The target is a stress-response A/B barrel domain-containing protein from Aspergillaceae.

Target sequence: MPVYHVVLFRLKQGVTPAQLANWTKISQAMVGQIPGLRSLKTNPPLPISVPRAKGFDMGLVAILDKKEDVAVYAAHPAHLEVHKLREELCEDTLAYDLEFEE

Starting binder sequence: GLEVDPNDSPDVLAEKALRLFERARRIAADLARPDSSRDARMARIAAVVYLLNGALSIIEYVNRRGEGIRSMSRRGRRIYRFLASVFA

Co-folded model of the target and the binder:
């Protein structure tokens, strides 16, 4: 049963487009490095969503093969390097893990 | 795993939770090793789940104690915020 790992981020003031591009690049690169990480996508909200976005200005959706892979993803060194950059760029995060039948 | 004493201070609990996470991190890094049997790989995954659930349970315990997080040192609060956000 796949898991959708959903994260919303509030960026700190002064985060540049170059910083976001680099963060996006290393985040997407985790797919080839972390067992059980099927896909990962990250982008800002669509303009129509912004009034209801509660100040969150980046979103991430990752798909994991099964619920046990959430722990593997969280502890994996590739994710920890991305997490360090996220802590530098983000003032707040909101995360959910949603399990579905295939 | 590490013994959790209900009388431990919030800072001690944060350090214990971090140690559980660090053990999980080392095991997760080893999952890329190609020569493990299916049973050995499954045991490592189970160990990572067990250790991370342990670390999160300690953090949830601190959070439920009302002013527990507010009583932490600067380092203790940094550990707490890291563990609370690591799944993001």
């Amino acid at each position: 049963m796949p898991v959708y790992h959903v994260v919303l981020f509030r960026l700190k003031q002064g985060v540049t487009p170059a910083q976001l591009a680099n963060w996006t690049k290393i985040s997407q690169a985790m797919v080839g490095q972390i067992p059980g990480l099927r896909s990962l996508k990250t982008n800002p909200p669509l303009p129509i969503s912004v009034p209801r976005a509660k100040g969150f200005d980046m979103g991430l959706v990752a798909i994991l093969d099964k619920k046990e892979d959430v722990a593997v993803y969280a502890a994996h060194p590739a994710h920890l390097e991305v997490h360090k950059l996220r802590e530098e760029l983000c003032e707040d995060t909101l995360a959910y893990d949603l399990e579905f039948e295939e | 795993g590490l013994e959790v004493d209900p009388n431990d201070s919030p800072d001690v609990l944060a350090e214990k939770a971090l140690r559980l996470f660090e053990r999980a991190r080392r095991i997760a890094a080893d999952l890329a090793r190609p020569d493990s049997s299916r049973d050995a790989r499954m045991a490592r995954i189970a160990a990572v789940v067990y250790l991370l659930n342990g670390a999160l349970s300690i953090i949830e315990y601190v959070n439920r104690r009302g002013e527990g997080i507010r009583s932490m040192s600067r380092r203790g609060r940094r550990i707490y915020r890291f563990l609370a956000s690591v799944f993001a």

All structures and binding effects here are computed rather than measured, so they may be mistaken.

What happens when the starting binder changes Arg25 to Gly, Ala28 to Leu, Leu52 to Arg and Phe82 to Asn?

Prediction: The design ranks worse. The original residues touch target Ala71, Ala75, Leu80 and His83, while the altered binder cannot be placed reliably. Trading the hydrophobic Leu52 and Phe82 for polar residues may spoil the packing, but no single change can be blamed.

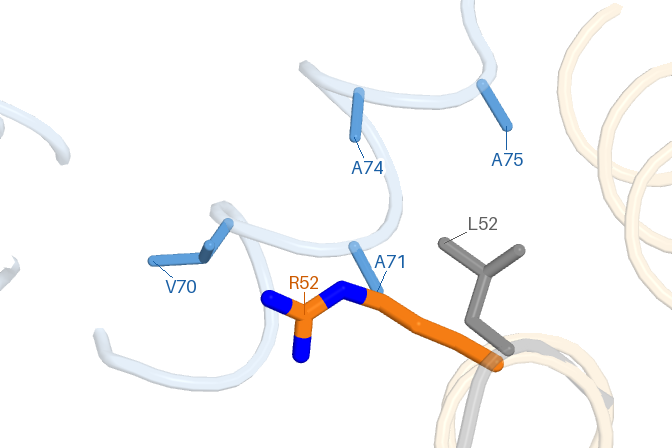
Leu52 to Arg, overlaid on the earlier pose near target Ala71, Ala74 and Ala75, with the old side chain gray, the new one orange and target residues blue. Each close-up shows one of several predicted models, with close polar atoms joined by dashes; the text counts only contacts that most of the models share.

What if the only change is Val49 to Pro, in the binder's second helix?

Prediction: Predicted affinity falls, and the starting binder remains the working design. Val49 rests against target Glu68; with proline, no dependable binding arrangement emerges. Proline lacks a backbone hydrogen-bond donor and may unsettle the helix in this particular sequence.

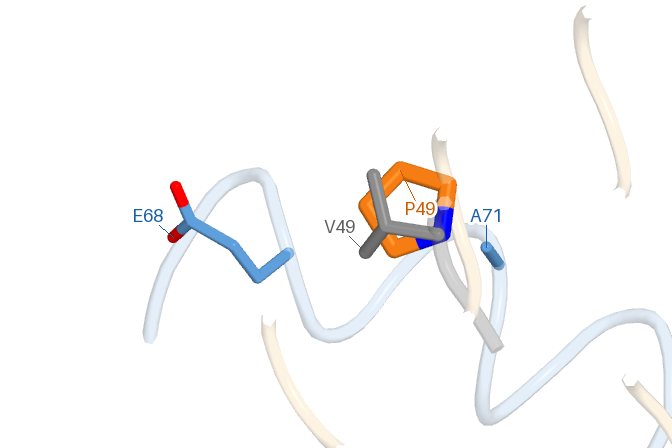
Val49 to Pro, beside target Glu68 and Ala71.

How does the binder fare with Phe21 to Met, Leu31 to Glu, Phe82 to Tyr and Phe87 to Val?

Prediction: It ranks worse. Its placement becomes uncertain, whereas the original side chains cover target Val70, Val72, Ala74, Ala75, Leu80 and His83. A charge beside target Val72, or a smaller side chain over Val70 and Ala74, could be costly, though the effects are not separated.

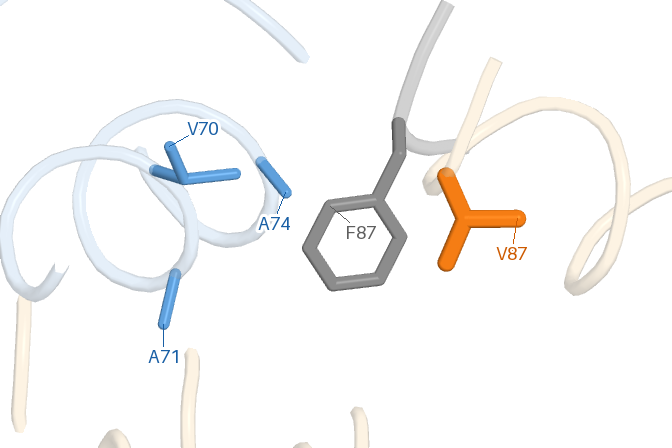
Phe87 to Val, overlaid on the earlier pose near target Val70, Ala71 and Ala74.

What comes of pairing Leu52 to Met, in the binder's second helix, with Ser85 to Asp, in its third?

Prediction: Predicted affinity rises, and this becomes the working design. Leu52 touches only target Ala71, while Met52 also reaches Ala74 and Ala75. Asp85 gives up serine's hydrogen bonds to target His83 and Arg86, and binder Phe21 and Val48 lose contact with target Ala75 and Ala71, respectively. Flexible methionine spreading over the alanines plausibly outweighs these losses, but neither change is tested alone.

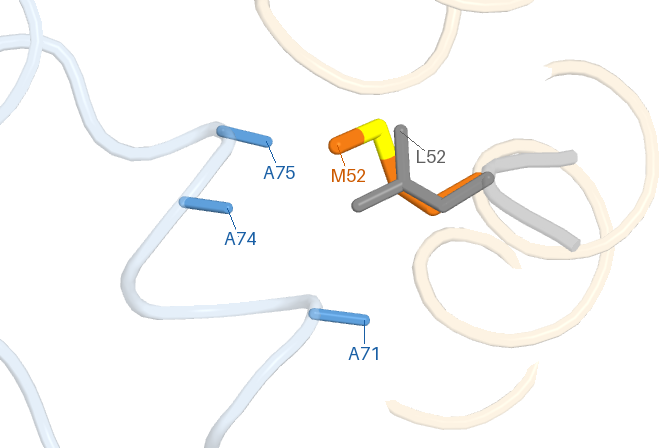
Leu52 to Met, with target Ala71, Ala74 and Ala75.

What does Phe87 to Trp do at the end of the binder's third helix?

Prediction: The design ranks far better, and the change is kept. In the working design Phe87 touches target Ala74; Trp87 spans Val70, Ala71 and Ala74. Small nonpolar target side chains probably leave room for the broader ring, letting it bury more hydrophobic surface.

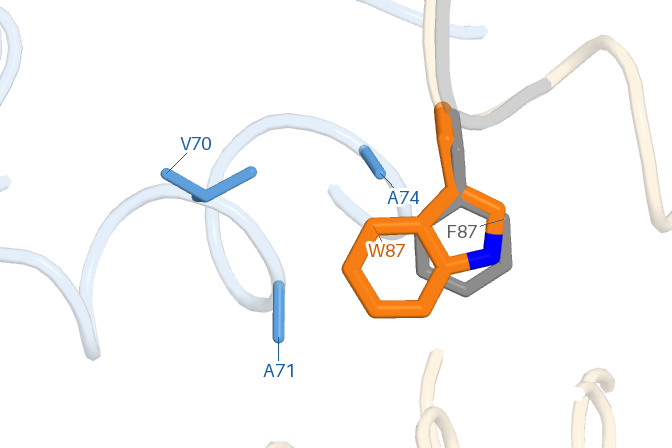
Phe87 to Trp, with target Val70, Ala71 and Ala74.

What follows from changing binder Leu31 to Tyr, Ile45 to Ser, Val48 to Leu and Phe82 to Leu?

Prediction: Predicted affinity decreases sharply. Leu31, Ile45 and Val48 gather around target Val72, and Phe82 meets target His83. The new design has no reliable placement, perhaps because so much of that hydrophobic cluster is reshaped at once.

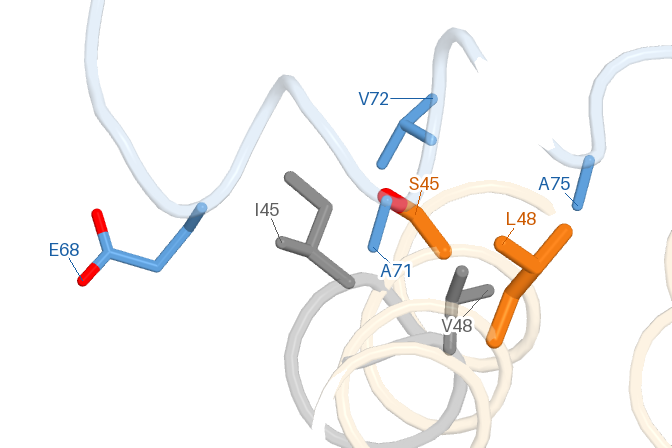
Val48 to Leu and Ile45 to Ser, with target Glu68, Ala71, Val72 and Ala75.

How do Ala32 to Thr, Ser36 to Leu, Val49 to Pro and Leu51 to Phe affect the binder?

Prediction: It ranks better, and all four changes enter the working design. Pro49 keeps valine's contact with target Glu68 and adds Ala71 and Val72. Thr32 grazes target His76 and Pro77, while Leu36 and Phe51 make no consistent contact. Binder Ile45 gains target Pro35, as binder Ala29 and Leu31 lose target Pro77 and Val72, respectively. Since Pro49 alone ranks worse in the starting binder, its effect seems to depend on the surrounding sequence, and the credit cannot be assigned.

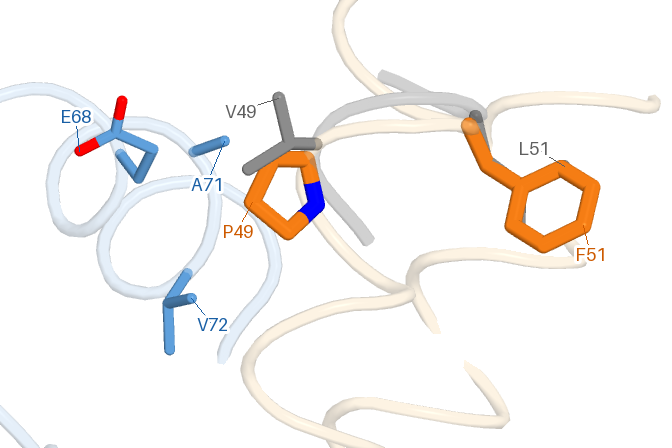
Val49 to Pro and Leu51 to Phe, with target Glu68, Ala71 and Val72.

What if the binder takes Val48 to Glu, Val86 to Met, Trp87 to Phe and Ala88 to Ser?

Prediction: This design ranks far worse. Beforehand, Val48 meets target Val72, Val86 meets target His83, and Ala88 touches target Val7 and forms a backbone hydrogen bond to His5. The new contacts are uncertain. Shrinking the ring at 87 and putting a charge at 48 are both plausible causes.

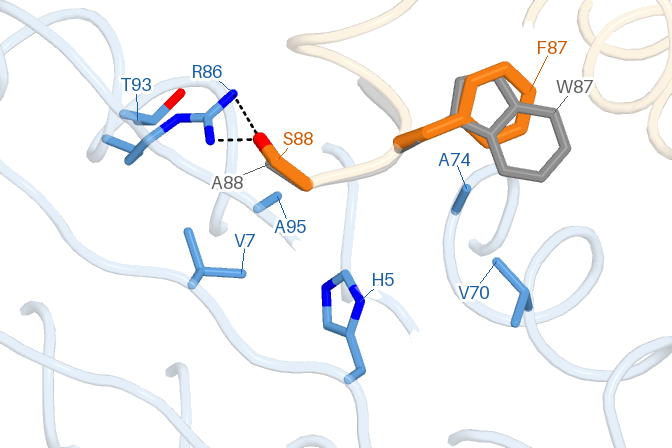
Ala88 to Ser and Trp87 to Phe, with target His5, Val7, Val70 and Ala74.

What does binder Val48 to Lys do on its own?

Prediction: Predicted affinity falls steeply. Valine lies against target Val72, and with lysine the binder finds no convincing position. A long, charged side chain probably suits this nonpolar contact poorly, since burying a charge means stripping away its water.

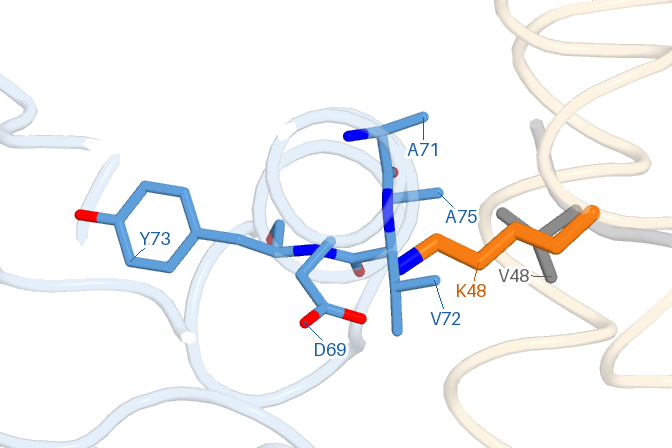
Val48 to Lys, overlaid on the earlier pose near target Asp69, Ala71 and Val72.

How about binder Val48 to Ser together with Trp87 to Phe?

Prediction: The pair ranks far worse. No trustworthy complex shows what replaces the contacts of Val48 with target Val72 and of Trp87 with target Val70, Ala71 and Ala74. Phenylalanine undoes an earlier large gain, and small, polar serine may remove further hydrophobic packing.

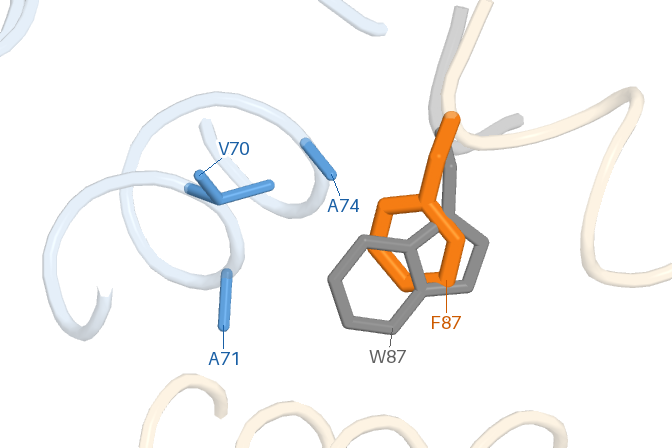
Trp87 to Phe, with target Val70, Ala71 and Ala74.

What happens with Ala24 to Arg and Leu31 to Gly, both in the binder's first helix?

Prediction: Predicted affinity decreases greatly. Ala24 only brushes target Ala75 and Leu31 now leans on target Pro35; after the changes, the binding geometry is unresolved. Arginine may crowd the interface, while glycine removes a side chain and may loosen the helix.

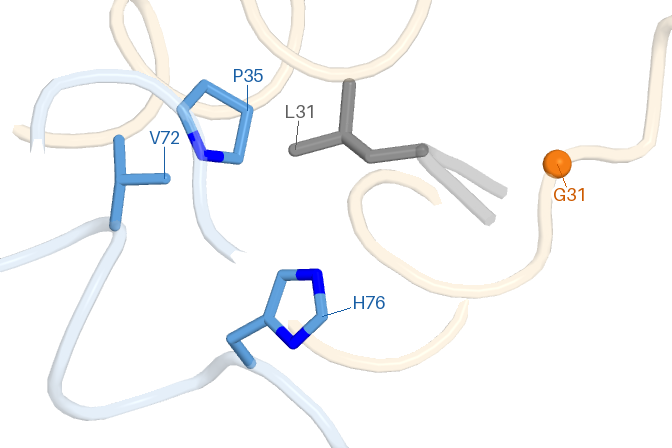
Leu31 to Gly, overlaid on the earlier pose near target Pro35, Val72 and His76.

And binder Leu31 to Pro alone?

Prediction: It ranks far worse than the working design. Position 31 loses target Pro35, as does binder Ile45, while binder Pro49 and Val86 lose target Val72 and His83, respectively. Gains elsewhere, including a salt bridge from binder Asp85 to target Arg86, do not compensate. Such scattered effects suggest that proline distorts the first helix and shifts the binder.

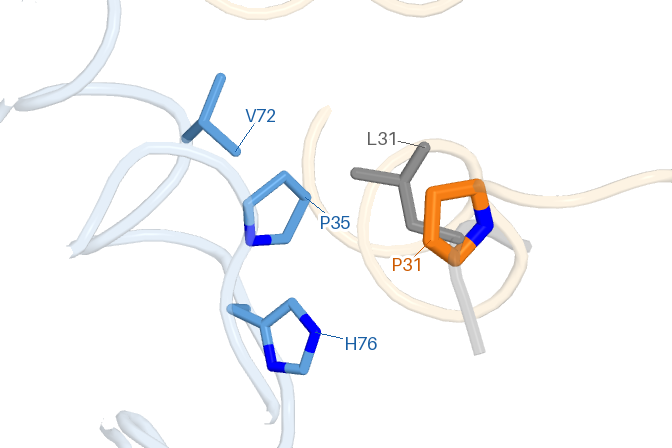
Leu31 to Pro, with target Pro35, Val72 and His76.

What is the effect of Asp85 to Thr and Val86 to Glu in the binder's third helix?

Prediction: There is a large fall in predicted affinity. Asp85 only skims target His83 and Arg86, whereas Val86 sits against His83. Replacing that nonpolar contact with a charge may be the greater cost, but the changes come together and the new complex is too uncertain to tell.

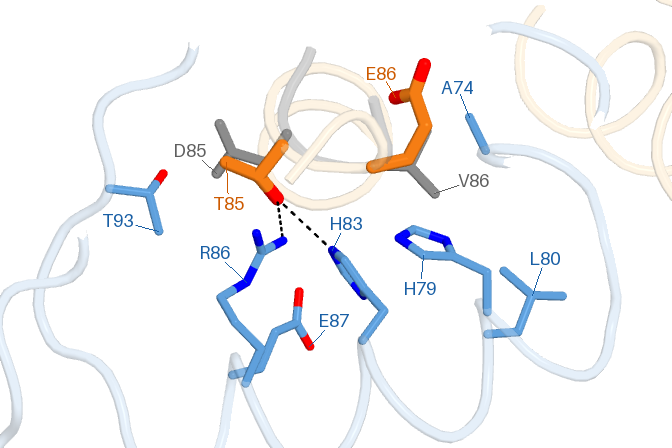
Val86 to Glu and Asp85 to Thr, with target Leu80, His83, Arg86 and Glu87.

Where do Pro49 to Val and Ala88 to Tyr leave the binder?

Prediction: It ranks worse. Val49 keeps target Glu68 but loses Ala71 and Val72, and binder Ile45 loses target Pro35. At the chain's end, Tyr88 touches target His5, Val7 and Ala95 but lacks alanine's backbone hydrogen bond to His5. Either change could be responsible.

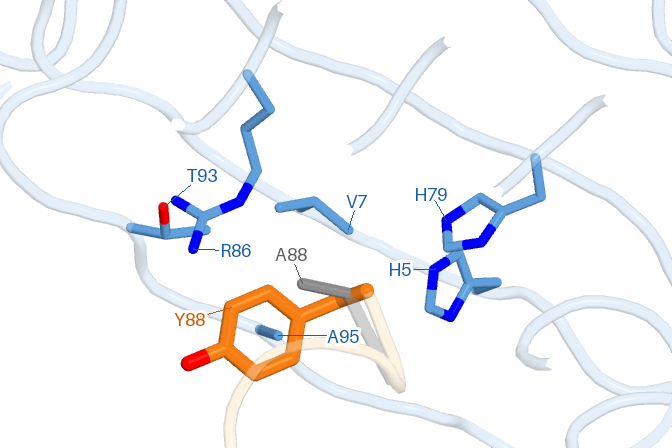
Ala88 to Tyr, with target His5, Val7 and Ala95.

What does Phe21 to Leu do in the binder's first helix?

Prediction: Predicted affinity falls sharply. Phe21 reaches target Leu80, but leucine makes no lasting contact. Binder Phe82 and Val86 also lose target His83, and binder Ala88 loses target Val7, although Asp85 gains a backbone hydrogen bond to that histidine. The aromatic ring may both supply reach and help position the third helix.

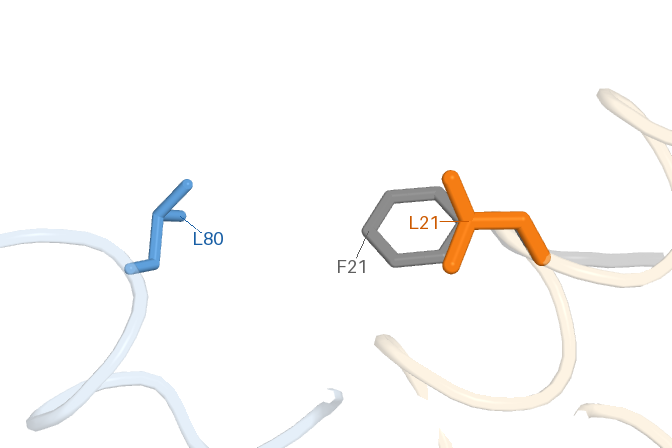
Phe21 to Leu, with target Leu80.

What results from binder Leu31 to Phe?

Prediction: The design ranks worse. Phenylalanine keeps leucine's contact with target Pro35 and adds Val72 and His76, so the contacts do not explain the decline.

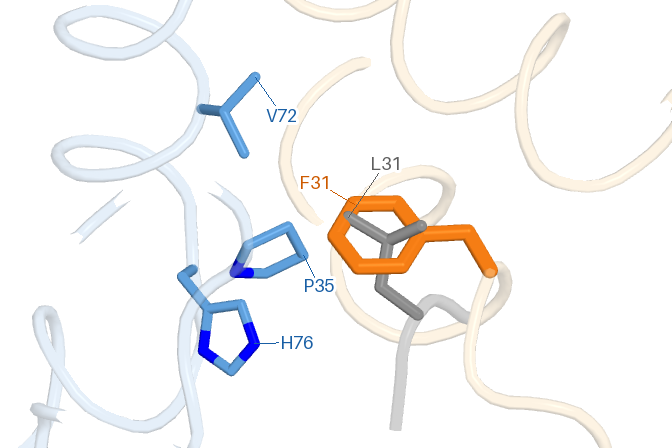
Leu31 to Phe, with target Pro35, Val72 and His76.

Which design ranks best overall?

Prediction: The working design carrying Ala32 to Thr, Ser36 to Leu, Val49 to Pro, Leu51 to Phe, Leu52 to Met, Ser85 to Asp and Phe87 to Trp. It ranks far better than the start, and its interface is modelled with confidence.

Final binder sequence: GLEVDPNDSPDVLAEKALRLFERARRIAADLTRPDLSRDARMARIAAVPYFMNGALSIIEYVNRRGEGIRSMSRRGRRIYRFLADVWA

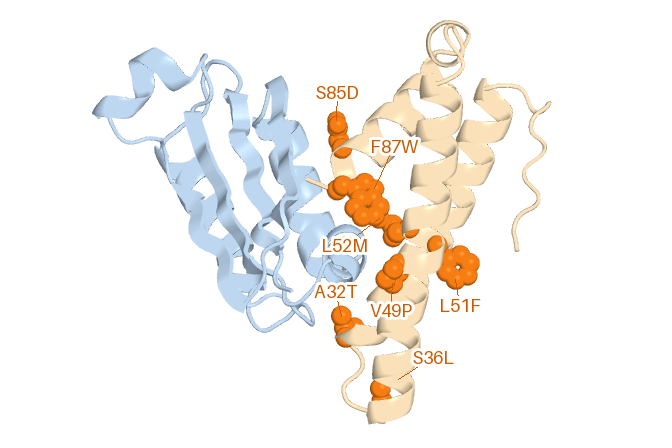
The final complex, with the target pale blue, the binder pale orange and side chains that differ from the start as orange spheres.

What does this target want from a binder?

The predictions favor nonpolar coverage of the target helix from Val70 to Ala75. The clearest gain is tryptophan at binder position 87, over target Val70, Ala71 and Ala74. Compact, hydrophobic Val48 meets target Val72, and small Ala28 meets target Ala75. Binder Met52 and Pro49 extend this coverage, though both are favored only alongside other changes.

Around that center, the predictions favor aromatic Phe21 against target Leu80, which binder Arg25 also touches. The best design keeps aliphatic Leu31 and Ile45 at target Pro35, hydrophobic Phe82 and Val86 at target His83, and Ala88 with its backbone hydrogen bond to target His5.

They disfavor lysine at binder position 48, leucine at 21, and proline or phenylalanine at 31. Combined changes also caution, less directly, against polar or charged replacements for the hydrophobic contact residues. Touching more of the target does not by itself raise predicted affinity.